Side-chain requirements of a minibinder against an SRPBCC domain-containing protein

The surface that the binder covers on its target, an SRPBCC domain-containing protein from Actinomycetes, is assembled from strands, loops and helical segments. Phenylalanines and methionines give it a hydrophobic character, while a histidine and several acidic side chains offer polar partners. The binder, a helical protein of 63 residues, meets this surface with its second and third helices.

Target sequence: MELTVDKDLDAHTLTVVATFDHPVEKVWELYADPRKLERWWGPPTHPATMLEHDFVPGGSVHYVMTAPDGEQFHGRWDVLEVEPRHRFSVVDAFADVDGVAVPEMPLTRMEFSFEPTATGTRMVTVSRYDSLEALQQVLDMGVEEGLRGAMSQMDAVLEEG

Starting binder sequence: MTKLEQIEALLKEARNPREKKELRFAYFYTLSMAEGFGVPEEETLERIIRQLEVVVKRIKARR

Computed backbone of the complex, before any changes:
Amino acid sequence: MELTVDKDLDAHTLTVVATFDHPVEKVWELYADPRKLERWWGPPTHPATMLEHDFVPGGSVHYVMTAPDGEQFHGRWDVLEVEPRHRFSVVDAFADVDGVAVPEMPLTRMEFSFEPTATGTRMVTVSRYDSLEALQQVLDMGVEEGLRGAMSQMDAVLEEG
Amino acid sequence: MTKLEQIEALLKEARNPREKKELRFAYFYTLSMAEGFGVPEEETLERIIRQLEVVVKRIKARR
């Protein structure tokens, strides 16, 4: 897997381009199968558990990351569009223990697209924030390090099936 | 004023339990992630200060 992260401060976006030596069907399942998603979504120091995974338009996902000291940090997706093996979009939010979005924390609008290539799959992820201030907040909360750490685990999940 | 003193002052800006919860969430989340990623202590404190400043500004605008 090769991975690039590009920050666009004027557009308030983070763009991730990842290339995989695996077919699009397998790469899609990293998001669509909650037992696979939880193996990589949290960075290695903060492993994730998928508490709810209703991966359809209008559905929701509720996840929790657990720190080394046992402290838990919840998150949520509101699922917008799902075109299997081609693209999906969500709004990602910080959440409470019940999976309810925490008001006043930044929301991230995320769009994922998947394209077959001659040797595997190219994935593009665009994360969009409402303002530069919101983007800076999530960067200070470690979102770039978290993305790189979490995504570094994807190849291991793909290799195991 | 030291970075630790700045952080303490920002946390004290809370006037009610909701505001206190918001500031503590920002503090602990930022600290936990930075420590997990091995961010140097001085940069961790700087990230926390910026987070708390944003939250205090938002709290005051809402009042």

In the starting design, the second helix lays Phe25, Tyr29 and Met33 against a patch formed by the target's Met65, Phe73, Phe94, Met105 and Met141. On the third helix, Arg47 and Arg50 form salt bridges with the target's Glu145 and Asp140, respectively. All structures here are computer models, and every effect on binding is predicted from them rather than measured. Each mutant is made from, and compared with, the best design so far.

1. In terms of predicted binding, mutating methionine 33 to isoleucine and arginine 47 to phenylalanine is a large step backward from the starting design. Met33 rests on the target's His46 and Met65, while Arg47 lies against Asp140 and pairs with Glu145. The mutant adopts a different pose, with Ile33 on the target's Val138 and Met141, and Phe47 on Gly142 and Val143. Either the branched side chain or the lost charge could be responsible, and neither mutation is kept.

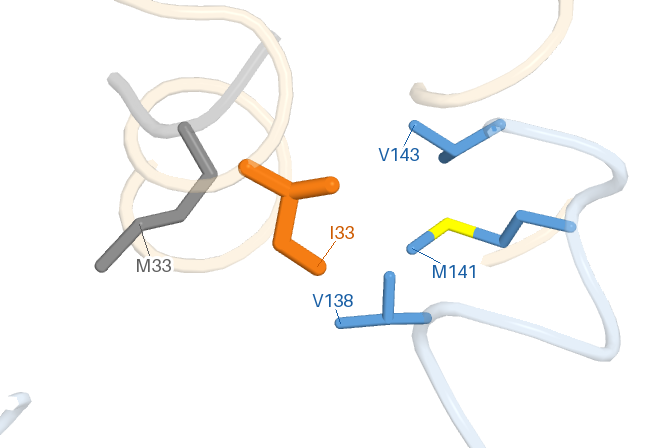
Methionine 33 to isoleucine near target Val138, Met141 and Val143, with the old binder laid onto the new pose (old side chain gray, new one orange, target residues blue). In every panel, a dashed line is a polar contact in that particular model; only those that persist from model to model count as bonds in the text.

2. The alanine 26 to glycine mutant is predicted to bind far more strongly. Neither residue makes a steady target contact from this site in the second helix. Elsewhere, the binder's Glu22 and Tyr29 gain contacts with the target's Glu104 and Met65, and its Lys57 pairs with Glu133, while its Gln51 and Val54 lose contacts around Gln137. Removing the methyl group may let the helices settle differently, although no direct contact explains the gain. This becomes the best design so far.

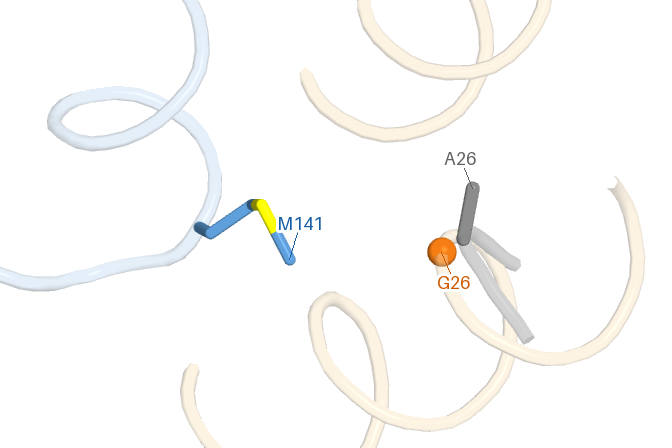
Alanine 26 to glycine, shown with target Met141.

3. After mutation of serine 32 to leucine, the modelled interface is plausibly much less stable. Ser32, on the second helix, forms a hydrogen bond with the target's His46 and sits against Phe73. Leucine cannot make that bond and may be too large for the space. The mutant cannot be placed reliably on the target, so this remains an inference, and serine stays.

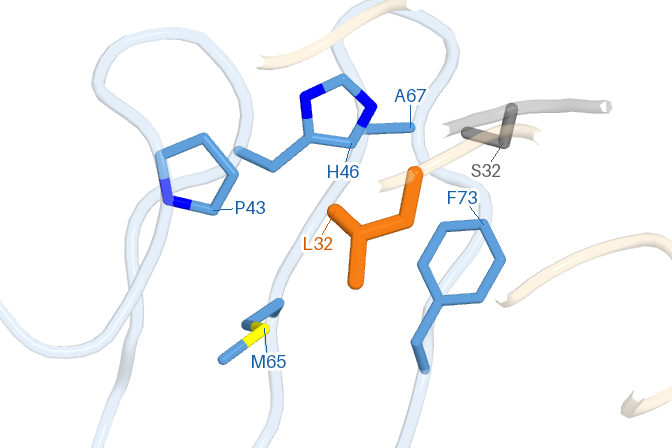
Serine 32 to leucine among target His46, Met65, Ala67 and Phe73.

4. Predicted affinity after mutation of arginine 18 to tyrosine stands far below that of the best design so far. Arg18, on the second helix, forms a salt bridge with Glu104 in a target loop. A neutral, bulky ring may suit this position poorly, but the mutant's pose is too uncertain to show whether charge or shape matters. Arginine is retained.

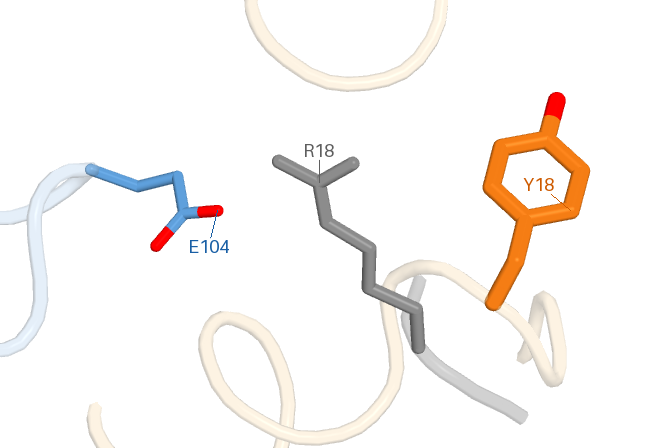
Arginine 18 to tyrosine beside target Glu104, with the mutant laid onto the earlier design's pose.

5. With serine 32 changed to threonine, the binder is expected to prove far inferior. Threonine keeps a hydroxyl group, yet it loses the hydrogen bond and only grazes the target's His46, Ala67 and Phe73. The binder's Tyr29 and Met33 also leave the target's Met65, although its Arg50 and Arg58 gain some packing. Together with the leucine mutant, this suggests a site with little room for even an added methyl group, and serine again stays.

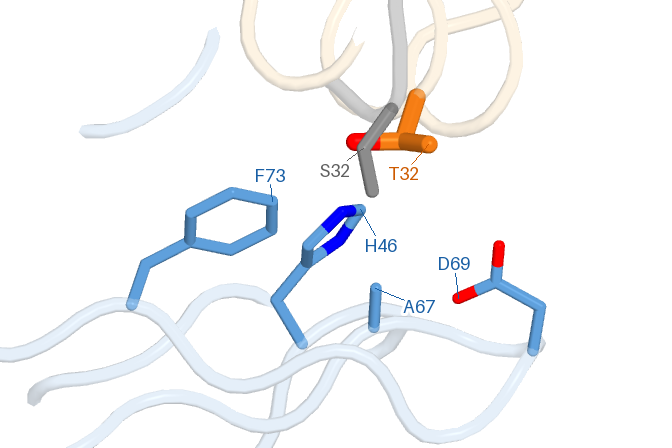
Serine 32 to threonine with target His46, Ala67, Asp69 and Phe73.

6. In computed binding, the phenylalanine 37 to glutamate mutant greatly underperforms the best design so far. Phe37, on the second helix, lies across the target's Pro43, Gly142, Glu145 and Gly146, where the glycines probably let a flat ring approach the backbone. Glutamate would remove that ring and bring a negative charge toward Glu145. No dependable pose emerges, and the mutation is dropped.

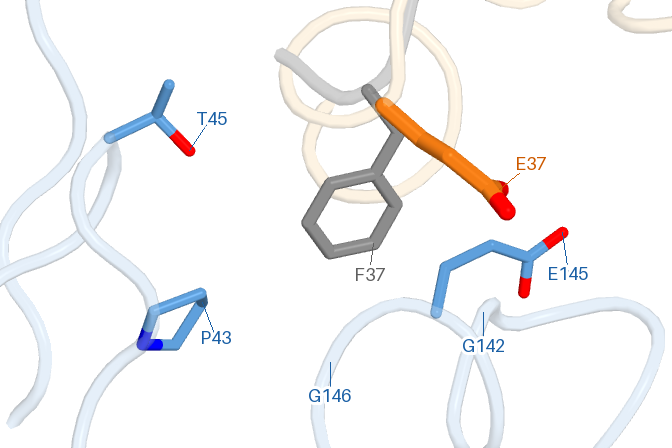
Phenylalanine 37 to glutamate near target Pro43, Gly142, Glu145 and Gly146, with the mutant laid onto the earlier design's pose.

7. For predicted binding, arginine 47 to lysine is a major setback. The positive charge is conserved, but the arrangement of the complex becomes uncertain. Arginine's longer reach and broad guanidinium group may be needed to lie along the target's Asp140 while pairing with Glu145. Arg47 remains.

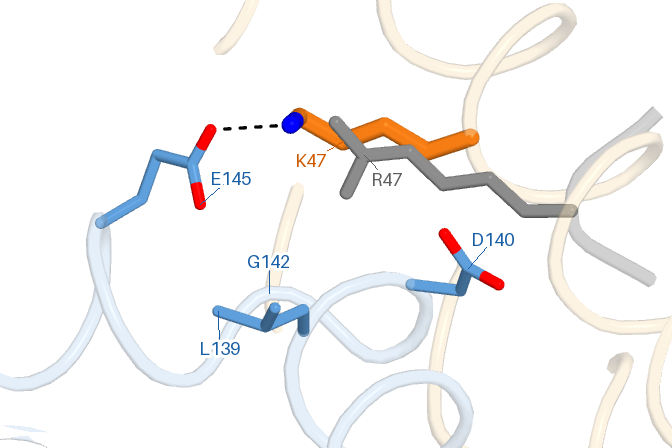
Arginine 47 to lysine with target Leu139, Asp140, Gly142 and Glu145.

8. The phenylalanine 28 to arginine mutant probably binds more strongly, according to the prediction. From the second helix, Phe28 only brushes the target's Phe73, whereas arginine lies against both Phe73 and Glu71 and forms a salt bridge with the latter. The binder's Lys21 also pairs with Asp96, and its Arg18 and Glu22 reach Pro103, though Arg18 gives up its bridge to Glu104. The benefit could come from the new contacts or from removing a poorly used ring. Arg28 is carried forward.

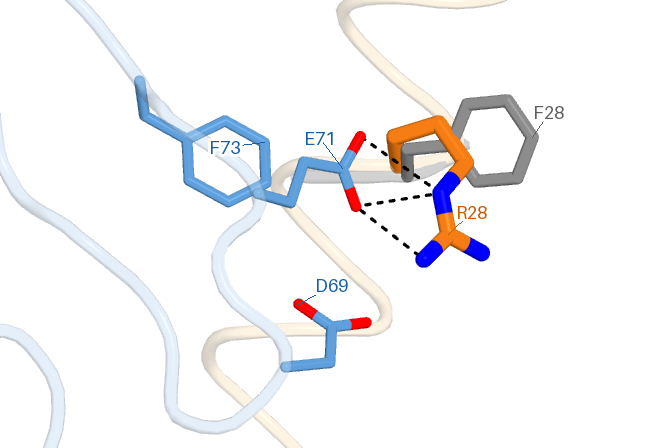
Phenylalanine 28 to arginine beside target Asp69, Glu71 and Phe73.

9. The modelled interface is plausibly less stable after mutation of arginine 50 to lysine. Both side chains touch the target's Asp140, but only arginine forms the salt bridge, and the binder's Val55 also loses contact with Met105. As at position 47, the geometry of the charged group seems to matter, and arginine is kept.

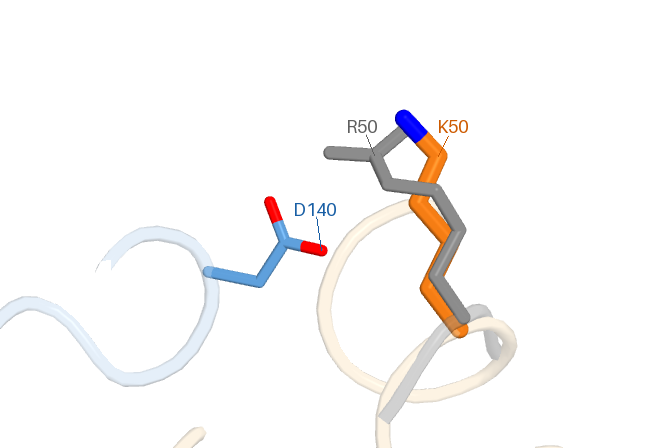
Arginine 50 to lysine next to target Asp140.

10. After mutation of phenylalanine 37 to leucine, expected affinity falls far below that of the best design so far. Leucine still touches the target's Glu145 but no longer covers Pro43, Gly142 or Gly146. The binder's Met33 picks up Pro43, while contacts with the target's Asp96 and Pro103 disappear. Hydrophobicity alone appears insufficient where a broad ring can lie flat, so Phe37 stays.

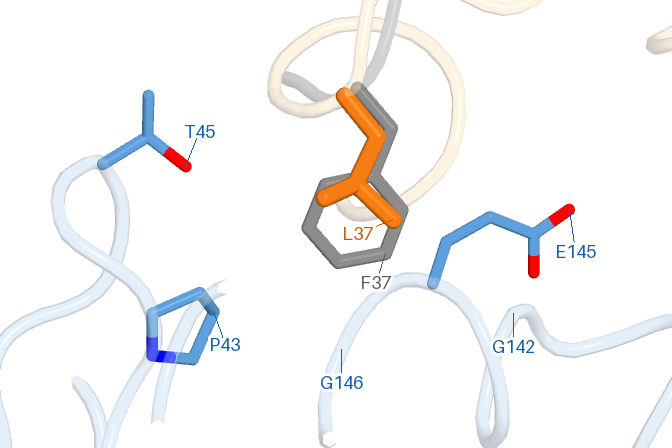
Phenylalanine 37 to leucine among target Pro43, Gly142, Glu145 and Gly146.

11. Changing valine 55 to tyrosine is predicted to give a much poorer binder. Val55, on the third helix, touches the target's Met105, whereas tyrosine finds no lasting partner. The second helix gains contacts with the target's Phe73, His46 and Pro43 but loses those with Asp96 and Pro103. The larger side chain may fit poorly and shift the binder, and it is not adopted.

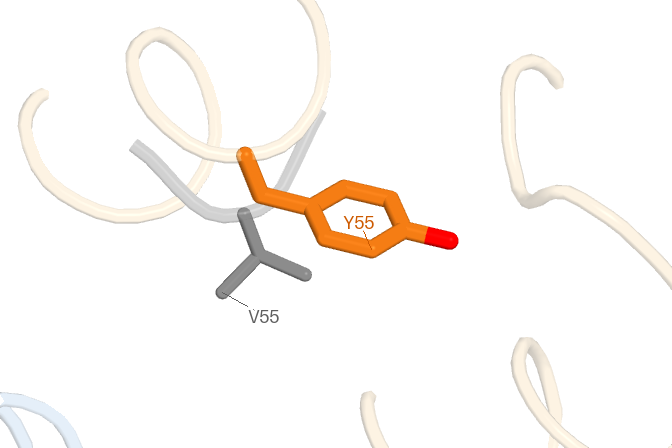
Valine 55 to tyrosine, with the old binder laid onto the new pose and no target residue close enough to draw.

12. The mutant combining phenylalanine 25 to isoleucine with arginine 28 to glutamate underperforms the best design so far in predicted binding. Ile25 keeps the ring's contacts with the target's Val102 and Met105 but misses Phe94. Glu28 replaces the salt bridge to the target's Glu71 with a close approach of like charges. Both lost packing and repulsion are plausible costs, which this pair cannot separate, and neither mutation is retained.

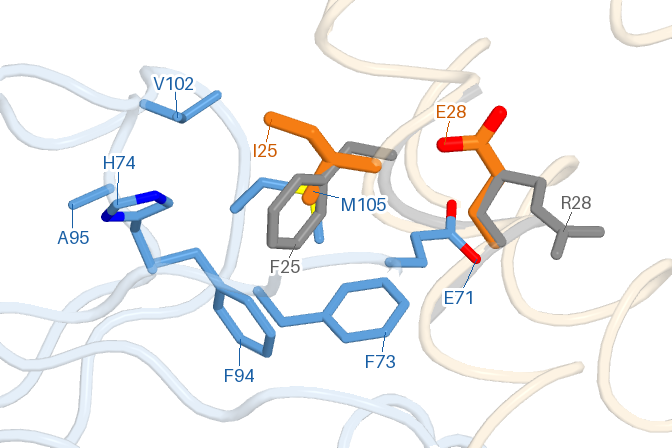
Phenylalanine 25 to isoleucine and arginine 28 to glutamate, with target Glu71, Phe73, Phe94, Val102 and Met105.

13. In terms of computed binding, glutamate 22 to serine together with glycine 36 to alanine is a long step backward. On the second helix, Glu22 touches the target's Pro103 and the similarly charged Glu104, while Gly36 skims Thr45 and His46. A methyl group at position 36 might crowd that target loop, but without a trustworthy pose the loss cannot be assigned to either mutation. The pair is set aside.

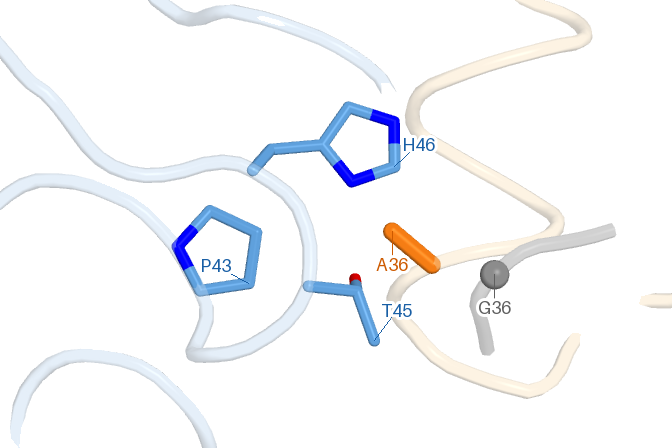
Glycine 36 to alanine near target Pro43, Thr45 and His46.

14. The phenylalanine 25 to leucine mutant is predicted to bind about as strongly as the best design so far. Leucine preserves the contacts with the target's Val102, Met105 and, unlike isoleucine earlier, Phe94. The binder's Thr30 and Val55 lose some packing, and its Glu22 no longer holds its charge close to Glu104. A suitably shaped aliphatic group seems adequate here, but with no gain Phe25 stays.

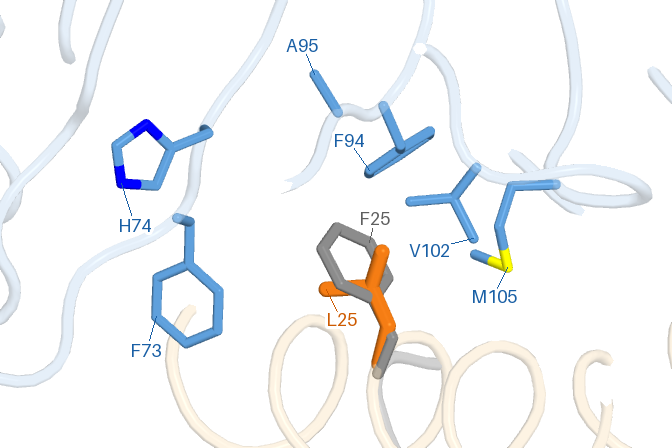
Phenylalanine 25 to leucine with target Phe73, Phe94, Val102 and Met105.

15. After mutation of arginine 28 to alanine, the computed interface is plausibly as stable as before. Alanine touches the target's Phe73 but loses both the packing and the salt bridge with Glu71. That bridge therefore appears dispensable, and the earlier gain at this position may owe more to removing phenylalanine than to adding charge. The design keeps Arg28.

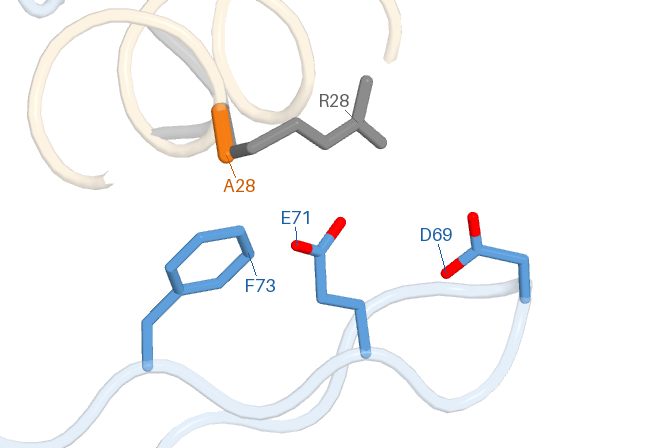
Arginine 28 to alanine beside target Asp69, Glu71 and Phe73.

16. Predicted affinity after mutation of tyrosine 29 to phenylalanine stands level with that of the best design so far. Either ring contacts the target's Met65, Phe73, Phe94 and Met141. In such nonpolar surroundings the ring probably does the work and the hydroxyl group adds little. Tyr29 is left in place.

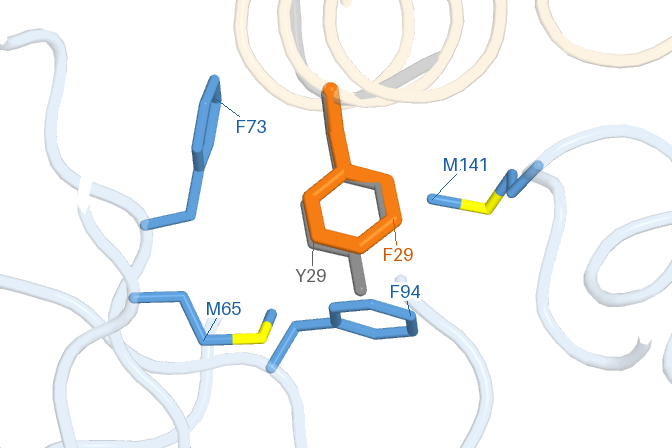
Tyrosine 29 to phenylalanine among target Met65, Phe73, Phe94 and Met141.

17. With glutamate 22 changed to serine and glutamine 51 to valine, the binder is expected to prove superior. Ser22 forms a hydrogen bond with the target's Glu104, where glutamate placed a like charge. On the third helix, Val51 gives up a hydrogen bond to the target's Gln137 but nestles against Gln137, Asp140 and Met141. The binder's Arg18 regains its bridge to Glu104, which its Ile59 now also touches. Relieved repulsion and better packing may both contribute, and the mutations are carried forward together.

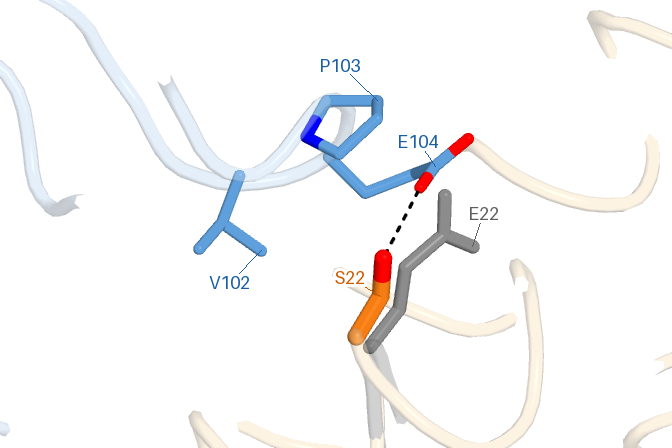
Glutamate 22 to serine near target Val102, Pro103 and Glu104.

18. Modelled binding of the mutant combining arginine 18 to histidine with arginine 62 to histidine parallels that of the best design so far. Both arginines form salt bridges with the target's Glu104. His18 keeps only the contact with Pro103, while His62, on the third helix, hydrogen-bonds to Glu104 and the binder's Ile59 loses touch with it. The new bond may partly compensate, and the result suggests that lost charge alone need not explain the earlier tyrosine mutant at position 18. Both arginines stay.

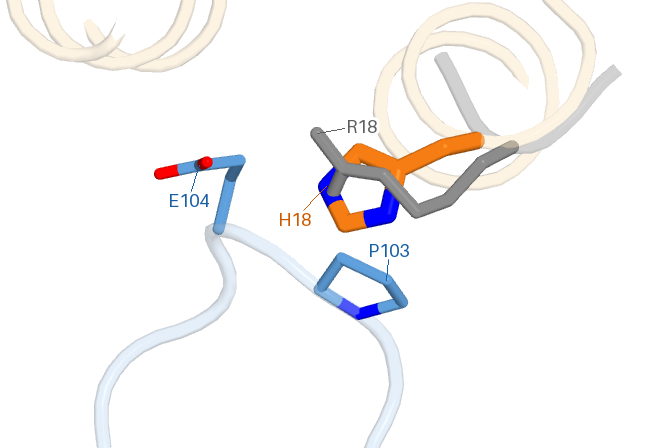
Arginine 18 to histidine beside target Pro103 and Glu104.

The best design overall is mutant 17, which carries glutamate 22 to serine, alanine 26 to glycine, phenylalanine 28 to arginine and glutamine 51 to valine. It is predicted to bind far better than the starting design, and its interface is modelled with confidence.

Final binder sequence: MTKLEQIEALLKEARNPREKKSLRFGYRYTLSMAEGFGVPEEETLERIIRVLEVVVKRIKARR

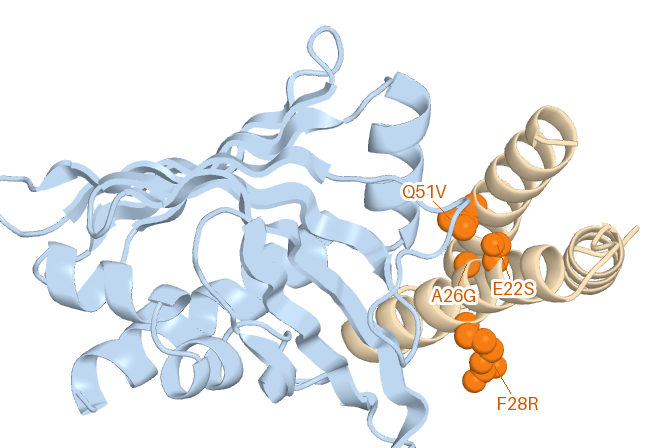
The whole final complex, with the target in pale blue, the binder in pale orange and the side chains that differ from the start as orange spheres.

The predictions favor a binder whose second helix covers the target's hydrophobic patch with phenylalanine or leucine at position 25, an aromatic ring at 29 and methionine at 33, although the last is never varied alone. They are stricter about Ser32, which bonds to the target's His46, and Phe37, which lies over Gly142 and Gly146. Glycine is strongly preferred to alanine at 26, for reasons the contacts leave open. On the third helix, they favor arginine at 47 and 50, facing the target's Glu145 and Asp140, and a compact valine at 55. Serine at 22 and valine at 51 are favored as a pair, while position 28 accepts arginine or alanine, and positions 18 and 62 tolerate histidine together.

The same predictions argue against added bulk at 32 or 55, tyrosine at 18, loss of the ring at 37, and treating lysine as equivalent to arginine at 47 or 50. More tentatively, they disfavor placing acidic side chains beside the target's Glu71, Glu104 or Glu145.